# Mutating a nanobody against a winged helix DNA-binding domain-containing protein

The target is a winged helix DNA-binding domain-containing protein.

Target sequence: MKNPIENLNKIFDSRIRLGIMSAVMVNEGLNFNELKELIEVTDGNLASHLKTLEENEFIKVKKGFIGRKTNTTYSITKTGEKAFRTHLEALEQMIRKLG

Starting nanobody, numbered sequentially along the chain: EVQLVESGGGQVETGGSLRLSCQASGSTFSILLMAWFRQRPGKEREFVATIISVINITTYGSSVKGRFTISRDNAKSTVYLQMNSLKPEDTAVYYCYAKTTTSKSWGQGTQVTVSS

Modelled complex:
């Protein structure tokens, strides 16, 4: 019987990173300003969290254009989706046991 | 599999408030997050708010931020959308959404009409 604590991921010890993952799980591709508005964080704070998620391959960056302006979007990867689900399932198991 | 039933829609004057409810049933322990979407007349379905089921981490669409609040019952099988300072632009069919470990579920929708 596996201890659910072993399935927690330290990358998700941040409420902000959990918020980012929930946003990209529900929405297909979000740019920086959309994420900033959804998550309610400062520009510097958001950029740091996105970098952490990208370095762990939980999100990916796609560069393109909207009209004549560059547009960088962030989306969840298969790796990120699996990690996020595993983390949330572990939390649910812990809470259900306490409950 | 999870079944979702929305309630609380109706007609309200500009500036008024409504509270939508979404009751989940079935394998509700498997729900990872719940959300509200809406479809305004002539528009595509758009994101309104989401809440992670096991903890109170929420996000909001920019058009509703500061006016709408998503929350959940302690039992986590019911989520609410408190809609304050309603505008005619908020007139839409509101859909409840649940993401489980294996599937996605949508409710049938509830109509909100905001008169000027």
């Amino acid at each position: 019987m596996k201890n659910p604590i072993e399935n927690l991921n330290k990358i998700f010890d941040s409420r902000i990173r959990l918020g980012i993952m929930s946003a990209v799980m529900v929405n297909e591709g979000l740019n920086f300003n959309e994420l900033k508005e959804l998550i309610e964080v400062t520009d510097g704070n958001l950029a740091s969290h996105l970098k952490t998620l990208e370095e762990n391959e939980f999100i990916k960056v796609k560069k393109g254009f909207i009209g004549r302006k560059t547009n960088t979007t962030y989306s969840i990867t298969k790796t990120g989706e699996k990690a996020f689900r595993t983390h949330l399932e572990a939390l649910e198991q812990m809470i259900r046991k306490l409950g | 599999e999870v079944q979702l039933v929305e309630s609380g829609g109706g007609q309200v004057e500009t500036g008024g408030s409504l509270r939508l409810s979404c009751q989940a049933s079935g394998s509700t322990f498997s729900i990872l997050l719940m959300a509200w979407f809406r479809q305004r007349p002539g528009k595509e379905r758009e994101f309104v708010a989401t809440i992670i089921s096991v903890i109170n981490i929420t996000t909001y669409g920019s058009s509703v931020k500061g006016r709408f609040t998503i929350s959940r019952d302690n039992a986590k099988s019911t989520v609410y959308l408190q809609m304050n300072s309603l505008k005619p632009e908020d007139t839409a069919v509101y859909y409840c959404y649940a993401k489980t470990t294996t599937s996605k579920s949508w409710g049938q929708g509830t109509q909100v009409t905001v008169s000027s």

All structures here are models, and every effect on binding is predicted from them rather than measured.

## Step 1: Leu33Gln

Leu33, in the nanobody's CDR1, rests against the target's Ser22, Met25 and Val26. Swapping it for glutamine is predicted to destabilize the complex, so leucine stays. The variant has no reliable binding pose. In these surroundings, a polar amide may be a poor trade for leucine's hydrophobic contact.

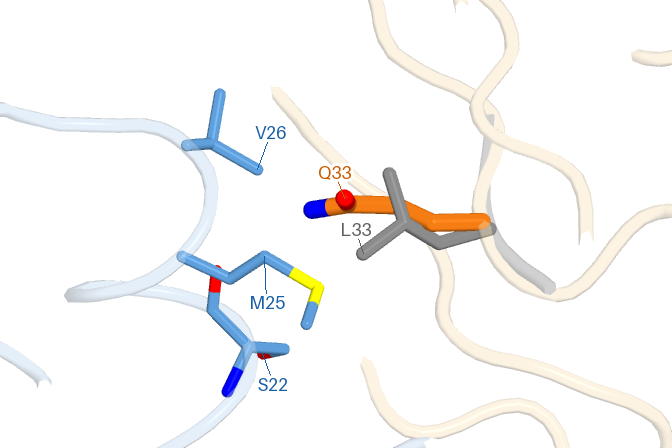
Leu33Gln overlaid on the earlier pose near Ser22, Met25 and Val26, with the old side chain gray, the new one orange and target residues blue. Only one of the repeated predictions is pictured each time, with dashes for its possible hydrogen bonds; the text goes by what most predictions agree on, which may be fewer bonds.

## Step 2: Thr50Phe

Thr50 in CDR2 only grazes the target's Ser22 and Val26. Phenylalanine comes out behind in the prediction and is dropped. The model cannot place this variant with confidence, perhaps because the ring needs more room than the target helix leaves.

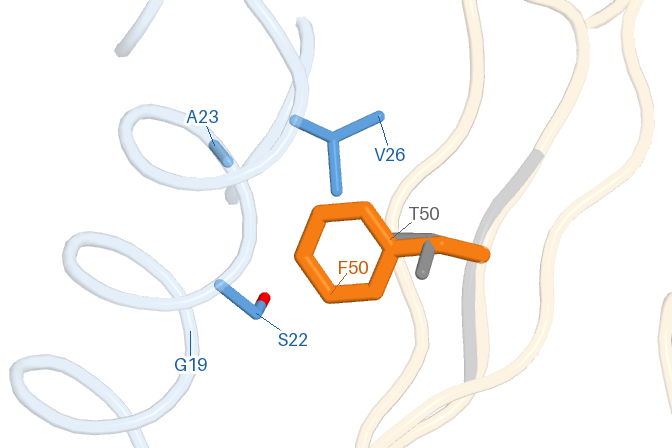
Thr50Phe overlaid on the earlier pose, beside the target's Gly19, Ser22, Ala23 and Val26.

## Step 3: Ser53Ile

Ser53, also in CDR2, makes no consistent contact with the target. The isoleucine variant ranks lower and is set aside. Its pose is uncertain, and the contacts offer no explanation.

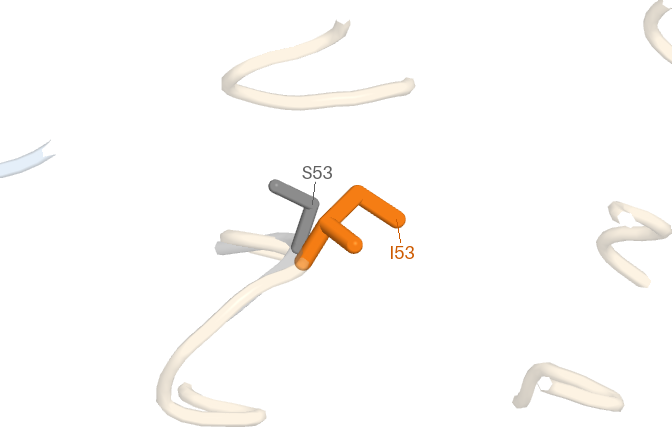
Ser53Ile, with no target residue near enough to draw.

## Step 4: Leu33Trp

Tryptophan now replaces the leucine lying against the target's Ser22, Met25 and Val26. It underperforms in silico, leaving the starting sequence as the working design. No dependable pose emerges, and the bulky indole may simply not fit.

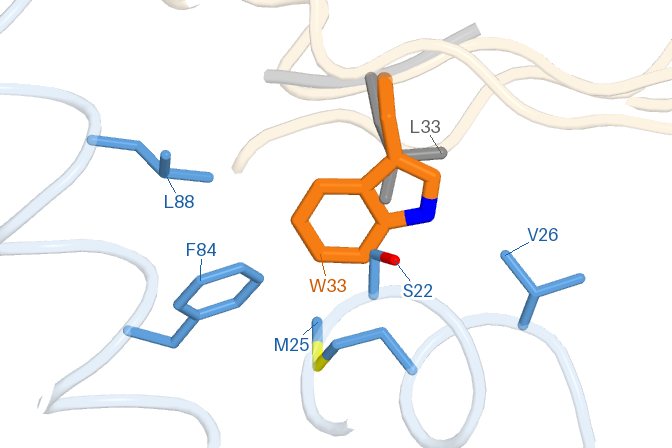
Leu33Trp with the target's Ser22, Met25, Val26, Phe84 and Leu88.

## Step 5: Tyr97Trp and Thr101Ser

Both mutations are in CDR3, where Tyr97 has no lasting target contact and Thr101 touches the target's Glu89. Together they are predicted to stabilize the complex, and the pair enters the working design.

Trp97 reaches the target's Val26, while Ser101 lies against Arg85 instead of Glu89. Val26 also gains contact with the nanobody's Thr50 and loses it with Leu33. The larger ring may cover this hydrophobic spot better, but neither mutation can be credited alone.

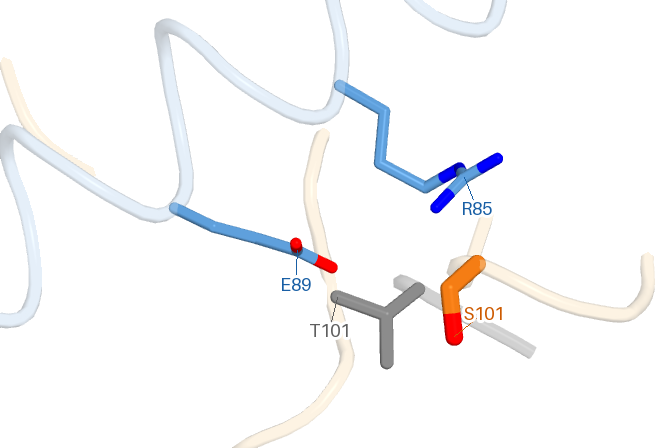
Thr101Ser with the target's Arg85 and Glu89.

## Step 6: Thr50Leu

In the working design, Thr50 sits against the target's Val26. Leucine here ranks far lower and is rejected. It touches both Ser22 and Val26, but the nanobody's Ile52 loses the target's Phe84. As with phenylalanine, extra bulk seems to disturb the fit.

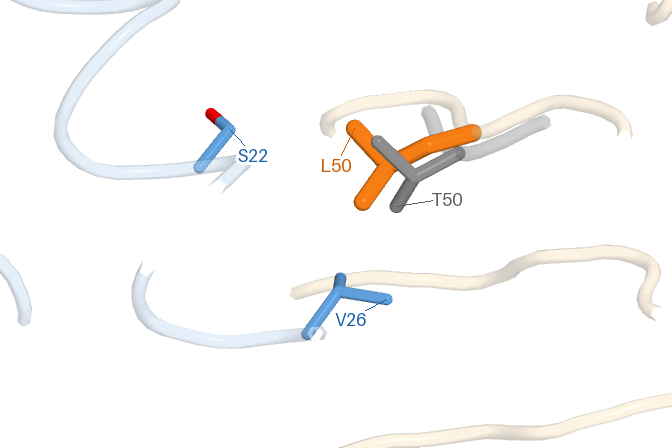
Thr50Leu with the target's Ser22 and Val26.

## Step 7: Ile52Val

Ile52 in CDR2 nestles among the target's Leu18, Ser22, Phe84 and Leu88. Trimming it to valine is predicted to destabilize the complex, so isoleucine remains. Val52 keeps only Leu88, and the nanobody's Ile55 loses the target's Leu91. The shorter side chain probably leaves this largely hydrophobic patch underfilled, with nothing gained in return.

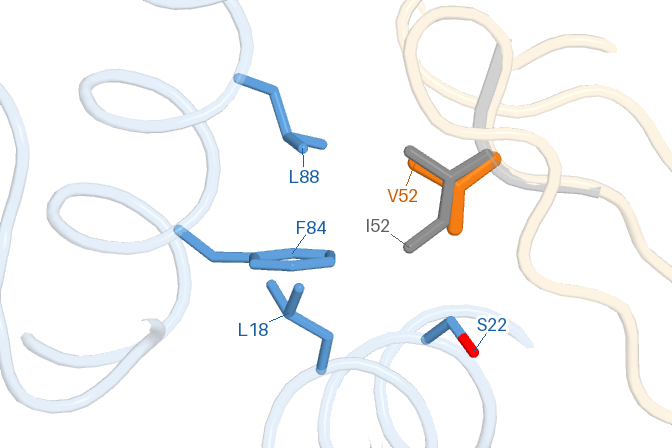
Ile52Val with the target's Leu18, Ser22, Phe84 and Leu88.

## Step 8: Ile52Val and Lys104Tyr

The same trim, at the residue touching the target's Leu18, Ser22, Phe84 and Leu88, is paired with a mutation of CDR3's Lys104, which forms a salt bridge with the target's Glu28. This variant comes out far behind in the prediction and is discarded. It has no trustworthy pose. The drop exceeds that for valine alone, suggesting that losing the lysine's charge adds to the cost.

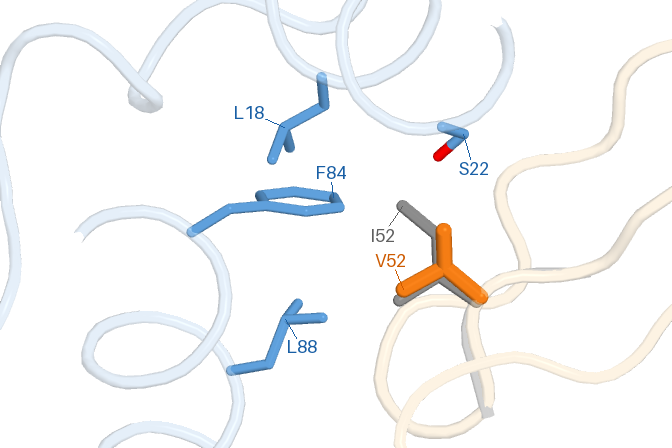
Ile52Val from the double mutant, with the target's Leu18, Ser22, Phe84 and Leu88.

## Step 9: Thr50Ser

Serine removes a methyl group from Thr50, which contacts the target's Val26. The prediction is essentially unchanged, and the working design keeps threonine. Ser50 only brushes Ser22 and Val26, and the nanobody's Thr59 loses the target's Leu38. Staying small appears to matter more here than making close contact.

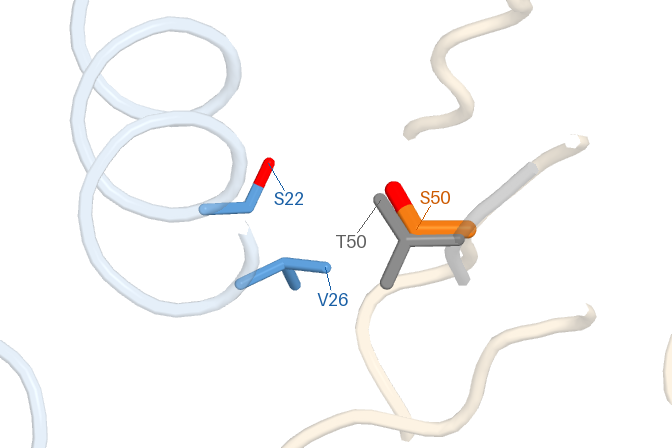
Thr50Ser with the target's Ser22 and Val26.

## Step 10: Leu33Phe and Lys99Arg

Leu33 currently touches the target's Ser22 and Met25. Lys99 in CDR3 lies along the target's Met25 and forms a salt bridge with Glu81. The double mutant underperforms badly in silico and is not kept.

Arg99 preserves the lysine's contacts, while Phe33 trades Ser22 for Val26. The nanobody's Ser101 gains a backbone hydrogen bond to the target's Arg85, but its framework residue Phe37 loses Val26. Crowding by the new ring is plausible, though this pair cannot separate the two effects.

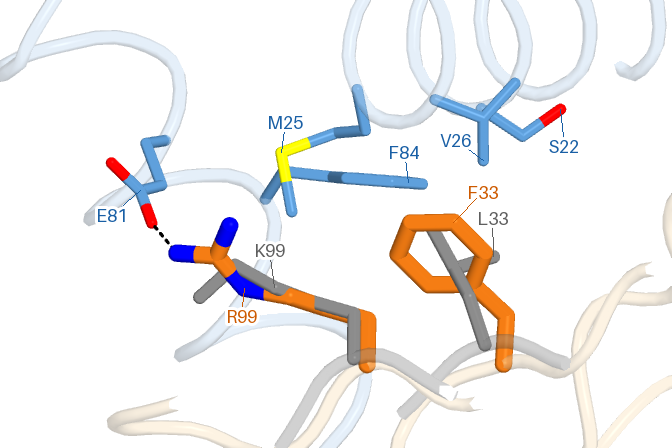
Leu33Phe and Lys99Arg with the target's Ser22, Met25, Val26, Glu81 and Phe84.

## Step 11: Leu33Phe

On its own, phenylalanine replaces the leucine beside the target's Ser22 and Met25. The variant ranks far lower and is dropped, with no convincing pose. Phenylalanine is thus enough to account for the previous decline and, like tryptophan, is probably too bulky for this site.

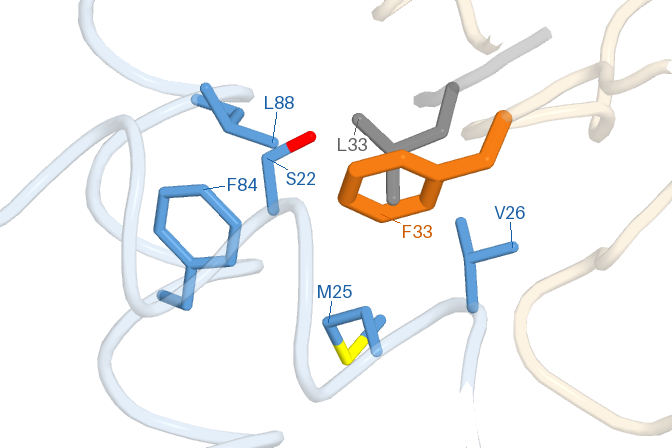
Leu33Phe with the target's Ser22, Met25, Val26, Phe84 and Leu88.

## Step 12: Lys99Leu

Lys99 contacts the target's Met25 and pairs its charge with Glu81. Leucine comes out ahead in the prediction and joins the working design.

The salt bridge is gone, but Leu99 lies against both Met25 and Arg85. The nanobody's Leu32 and Ser101 pick up the target's Glu89, and Thr100 makes a backbone hydrogen bond to Arg85. Meanwhile, Ile52 loses the target's Ser22 and Thr59 loses Leu38. A compact hydrophobic side chain may seat CDR3 better against the helix, outweighing a salt bridge that has to compete with water.

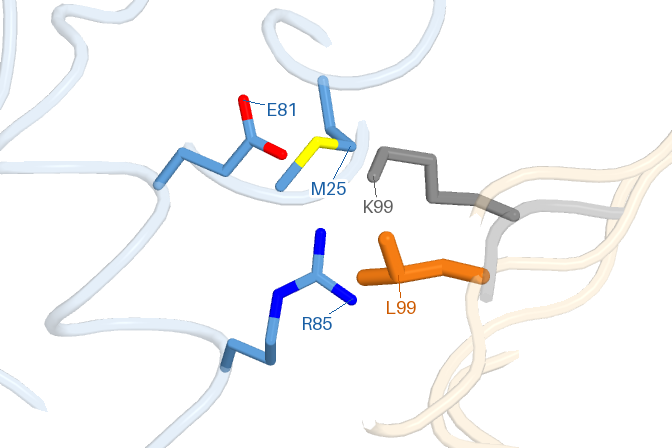
Lys99Leu with the target's Met25, Glu81 and Arg85.

## Step 13: Leu33Gln

Leu33 touches the target's Ser22 and Met25, and glutamine is tried again, now alongside Trp97, Leu99 and Ser101. This time it is predicted to stabilize the complex, and it is carried forward.

Gln33 retains those contacts and adds a hydrogen bond to the backbone of Ser22. The nanobody's Ile52 and Thr59 recover the target's Ser22 and Leu38, and Leu99 reaches Phe84. Why the reversal from step 1? Possibly the remodelled CDR3 positions the amide for its hydrogen bond, while Trp97 covers Val26, which once relied partly on Leu33.

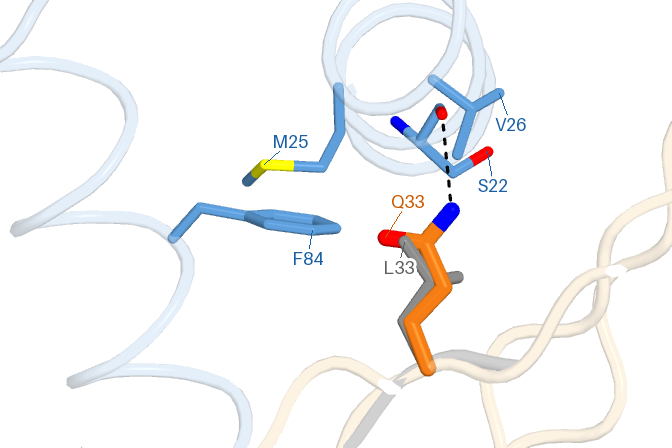
Leu33Gln with the target's Ser22, Met25, Val26 and Phe84.

## Step 14: Leu32Asn and Ile52Val

Leu32 in CDR1 rests on the target's Arg85, Leu88 and Glu89, and Ile52 contacts Leu18, Ser22, Phe84 and Leu88. Mutating both leaves the ranking about level, so neither change is adopted.

Each new side chain retains only Leu88, and the nanobody's Leu99 loses Phe84. However, Ile55 and Asn56 in CDR2 form backbone hydrogen bonds to the target's Arg15, and Ile55 meets Leu18. These gains may offset the lost packing, which valine's earlier trials did not manage.

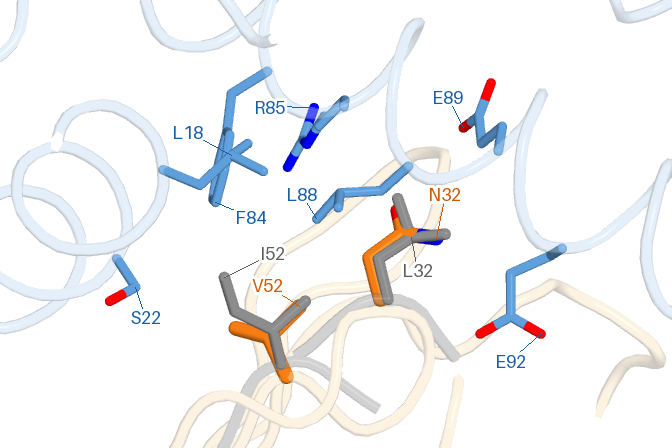
Leu32Asn and Ile52Val with the target's Leu18, Ser22, Phe84, Arg85, Leu88, Glu89 and Glu92.

## Step 15: Ser103Ile

Ser103 in CDR3 makes only glancing contact with the target's Arg85. Isoleucine performs about equally in silico, and serine stays. The new side chain is just as peripheral, so its hydrophobic surface probably has little to bury against.

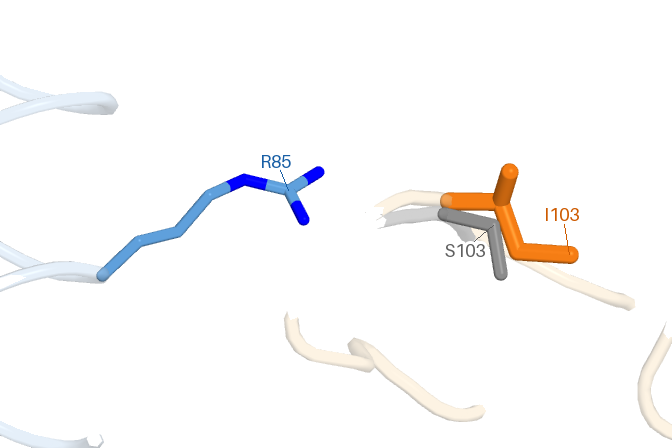
Ser103Ile with the target's Arg85.

## Step 16: Thr102Glu

Neighbouring Thr102 also just skims the target's Arg85. With glutamate, the prediction hardly moves, and the working design is unchanged. Despite the opposite charges, no salt bridge appears, and the contact remains marginal.

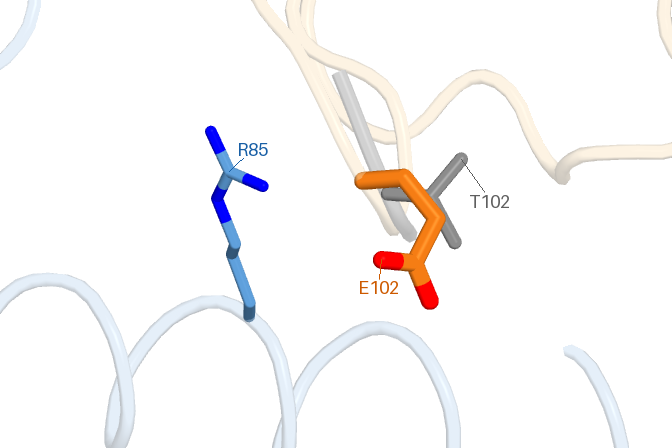
Thr102Glu with the target's Arg85.

## Step 17: Gln33Leu and Lys104Asp

Gln33 touches the target's Ser22 and Met25 and hydrogen-bonds to the Ser22 backbone. Lys104 now forms its salt bridge with the target's Glu81. Changing both is predicted to destabilize the complex sharply, and the variant is rejected.

Leu33 only grazes Ser22, Met25 and Val26, and Asp104 finds no stable partner. The nanobody's Lys65 loses its salt bridge with the target's Glu40, and Leu99 loses Phe84. Undoing step 13 likely explains part of the drop, and putting a negative charge near target glutamates may explain the rest.

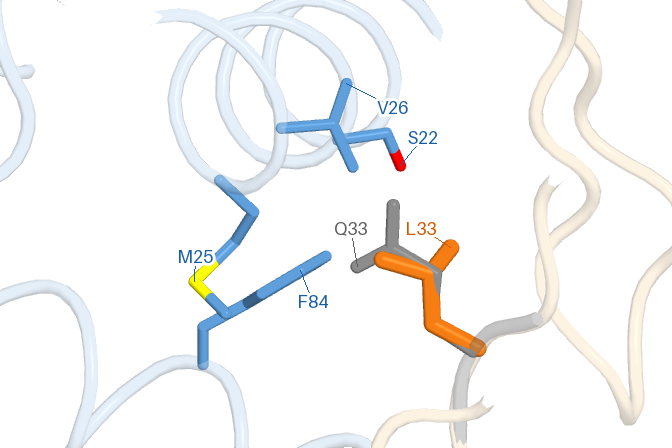
Gln33Leu with the target's Ser22, Met25, Val26 and Phe84.

## The final design

The best design is the one from step 13, carrying Leu33Gln, Tyr97Trp, Lys99Leu and Thr101Ser. It ranks far higher than the starting nanobody in the prediction, and its interface is modelled with confidence.

Final sequence: EVQLVESGGGQVETGGSLRLSCQASGSTFSILQMAWFRQRPGKEREFVATIISVINITTYGSSVKGRFTISRDNAKSTVYLQMNSLKPEDTAVYYCWALTSTSKSWGQGTQVTVSS

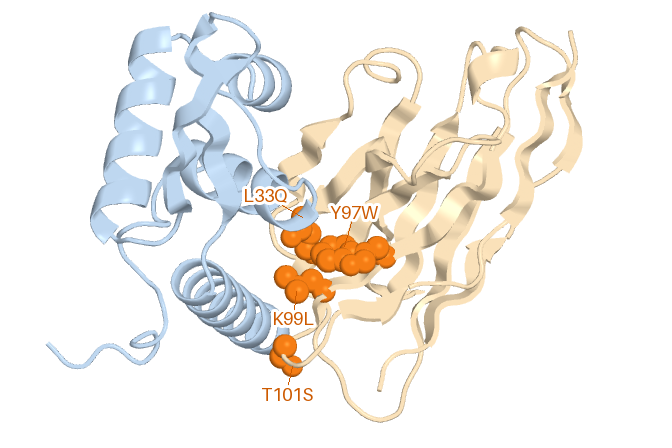
The whole final complex, with the target pale blue, the nanobody pale orange and the mutated side chains as orange spheres.

## What this target wants from a binder

The predictions favor hydrophobic coverage of the target's helices. The nanobody's Ile52 fills the patch around Leu18, Phe84 and Leu88, flanked by Leu32, Val54 and Ile57. Its aromatic Phe37, Phe47 and Trp97 gather around the target's Val26, and Leu99 spans Met25, Phe84 and Arg85.

Polar groups are favored where they have a definite partner. Gln33 bonds to the target's Ser22 backbone, though it pays off only with the remodelled CDR3. The backbone at nanobody positions 100 and 101 engages the target's Arg85, while Lys65 and Lys104 pair with its Glu40 and Glu81.

The predictions disfavor aromatic rings at nanobody position 33, bulky residues at 50 and isoleucine at 53. They also argue against shortening Ile52 without compensating contacts and, on evidence from paired mutations only, against removing the positive charge at 104. The changes tried at 102 and 103 make little predicted difference.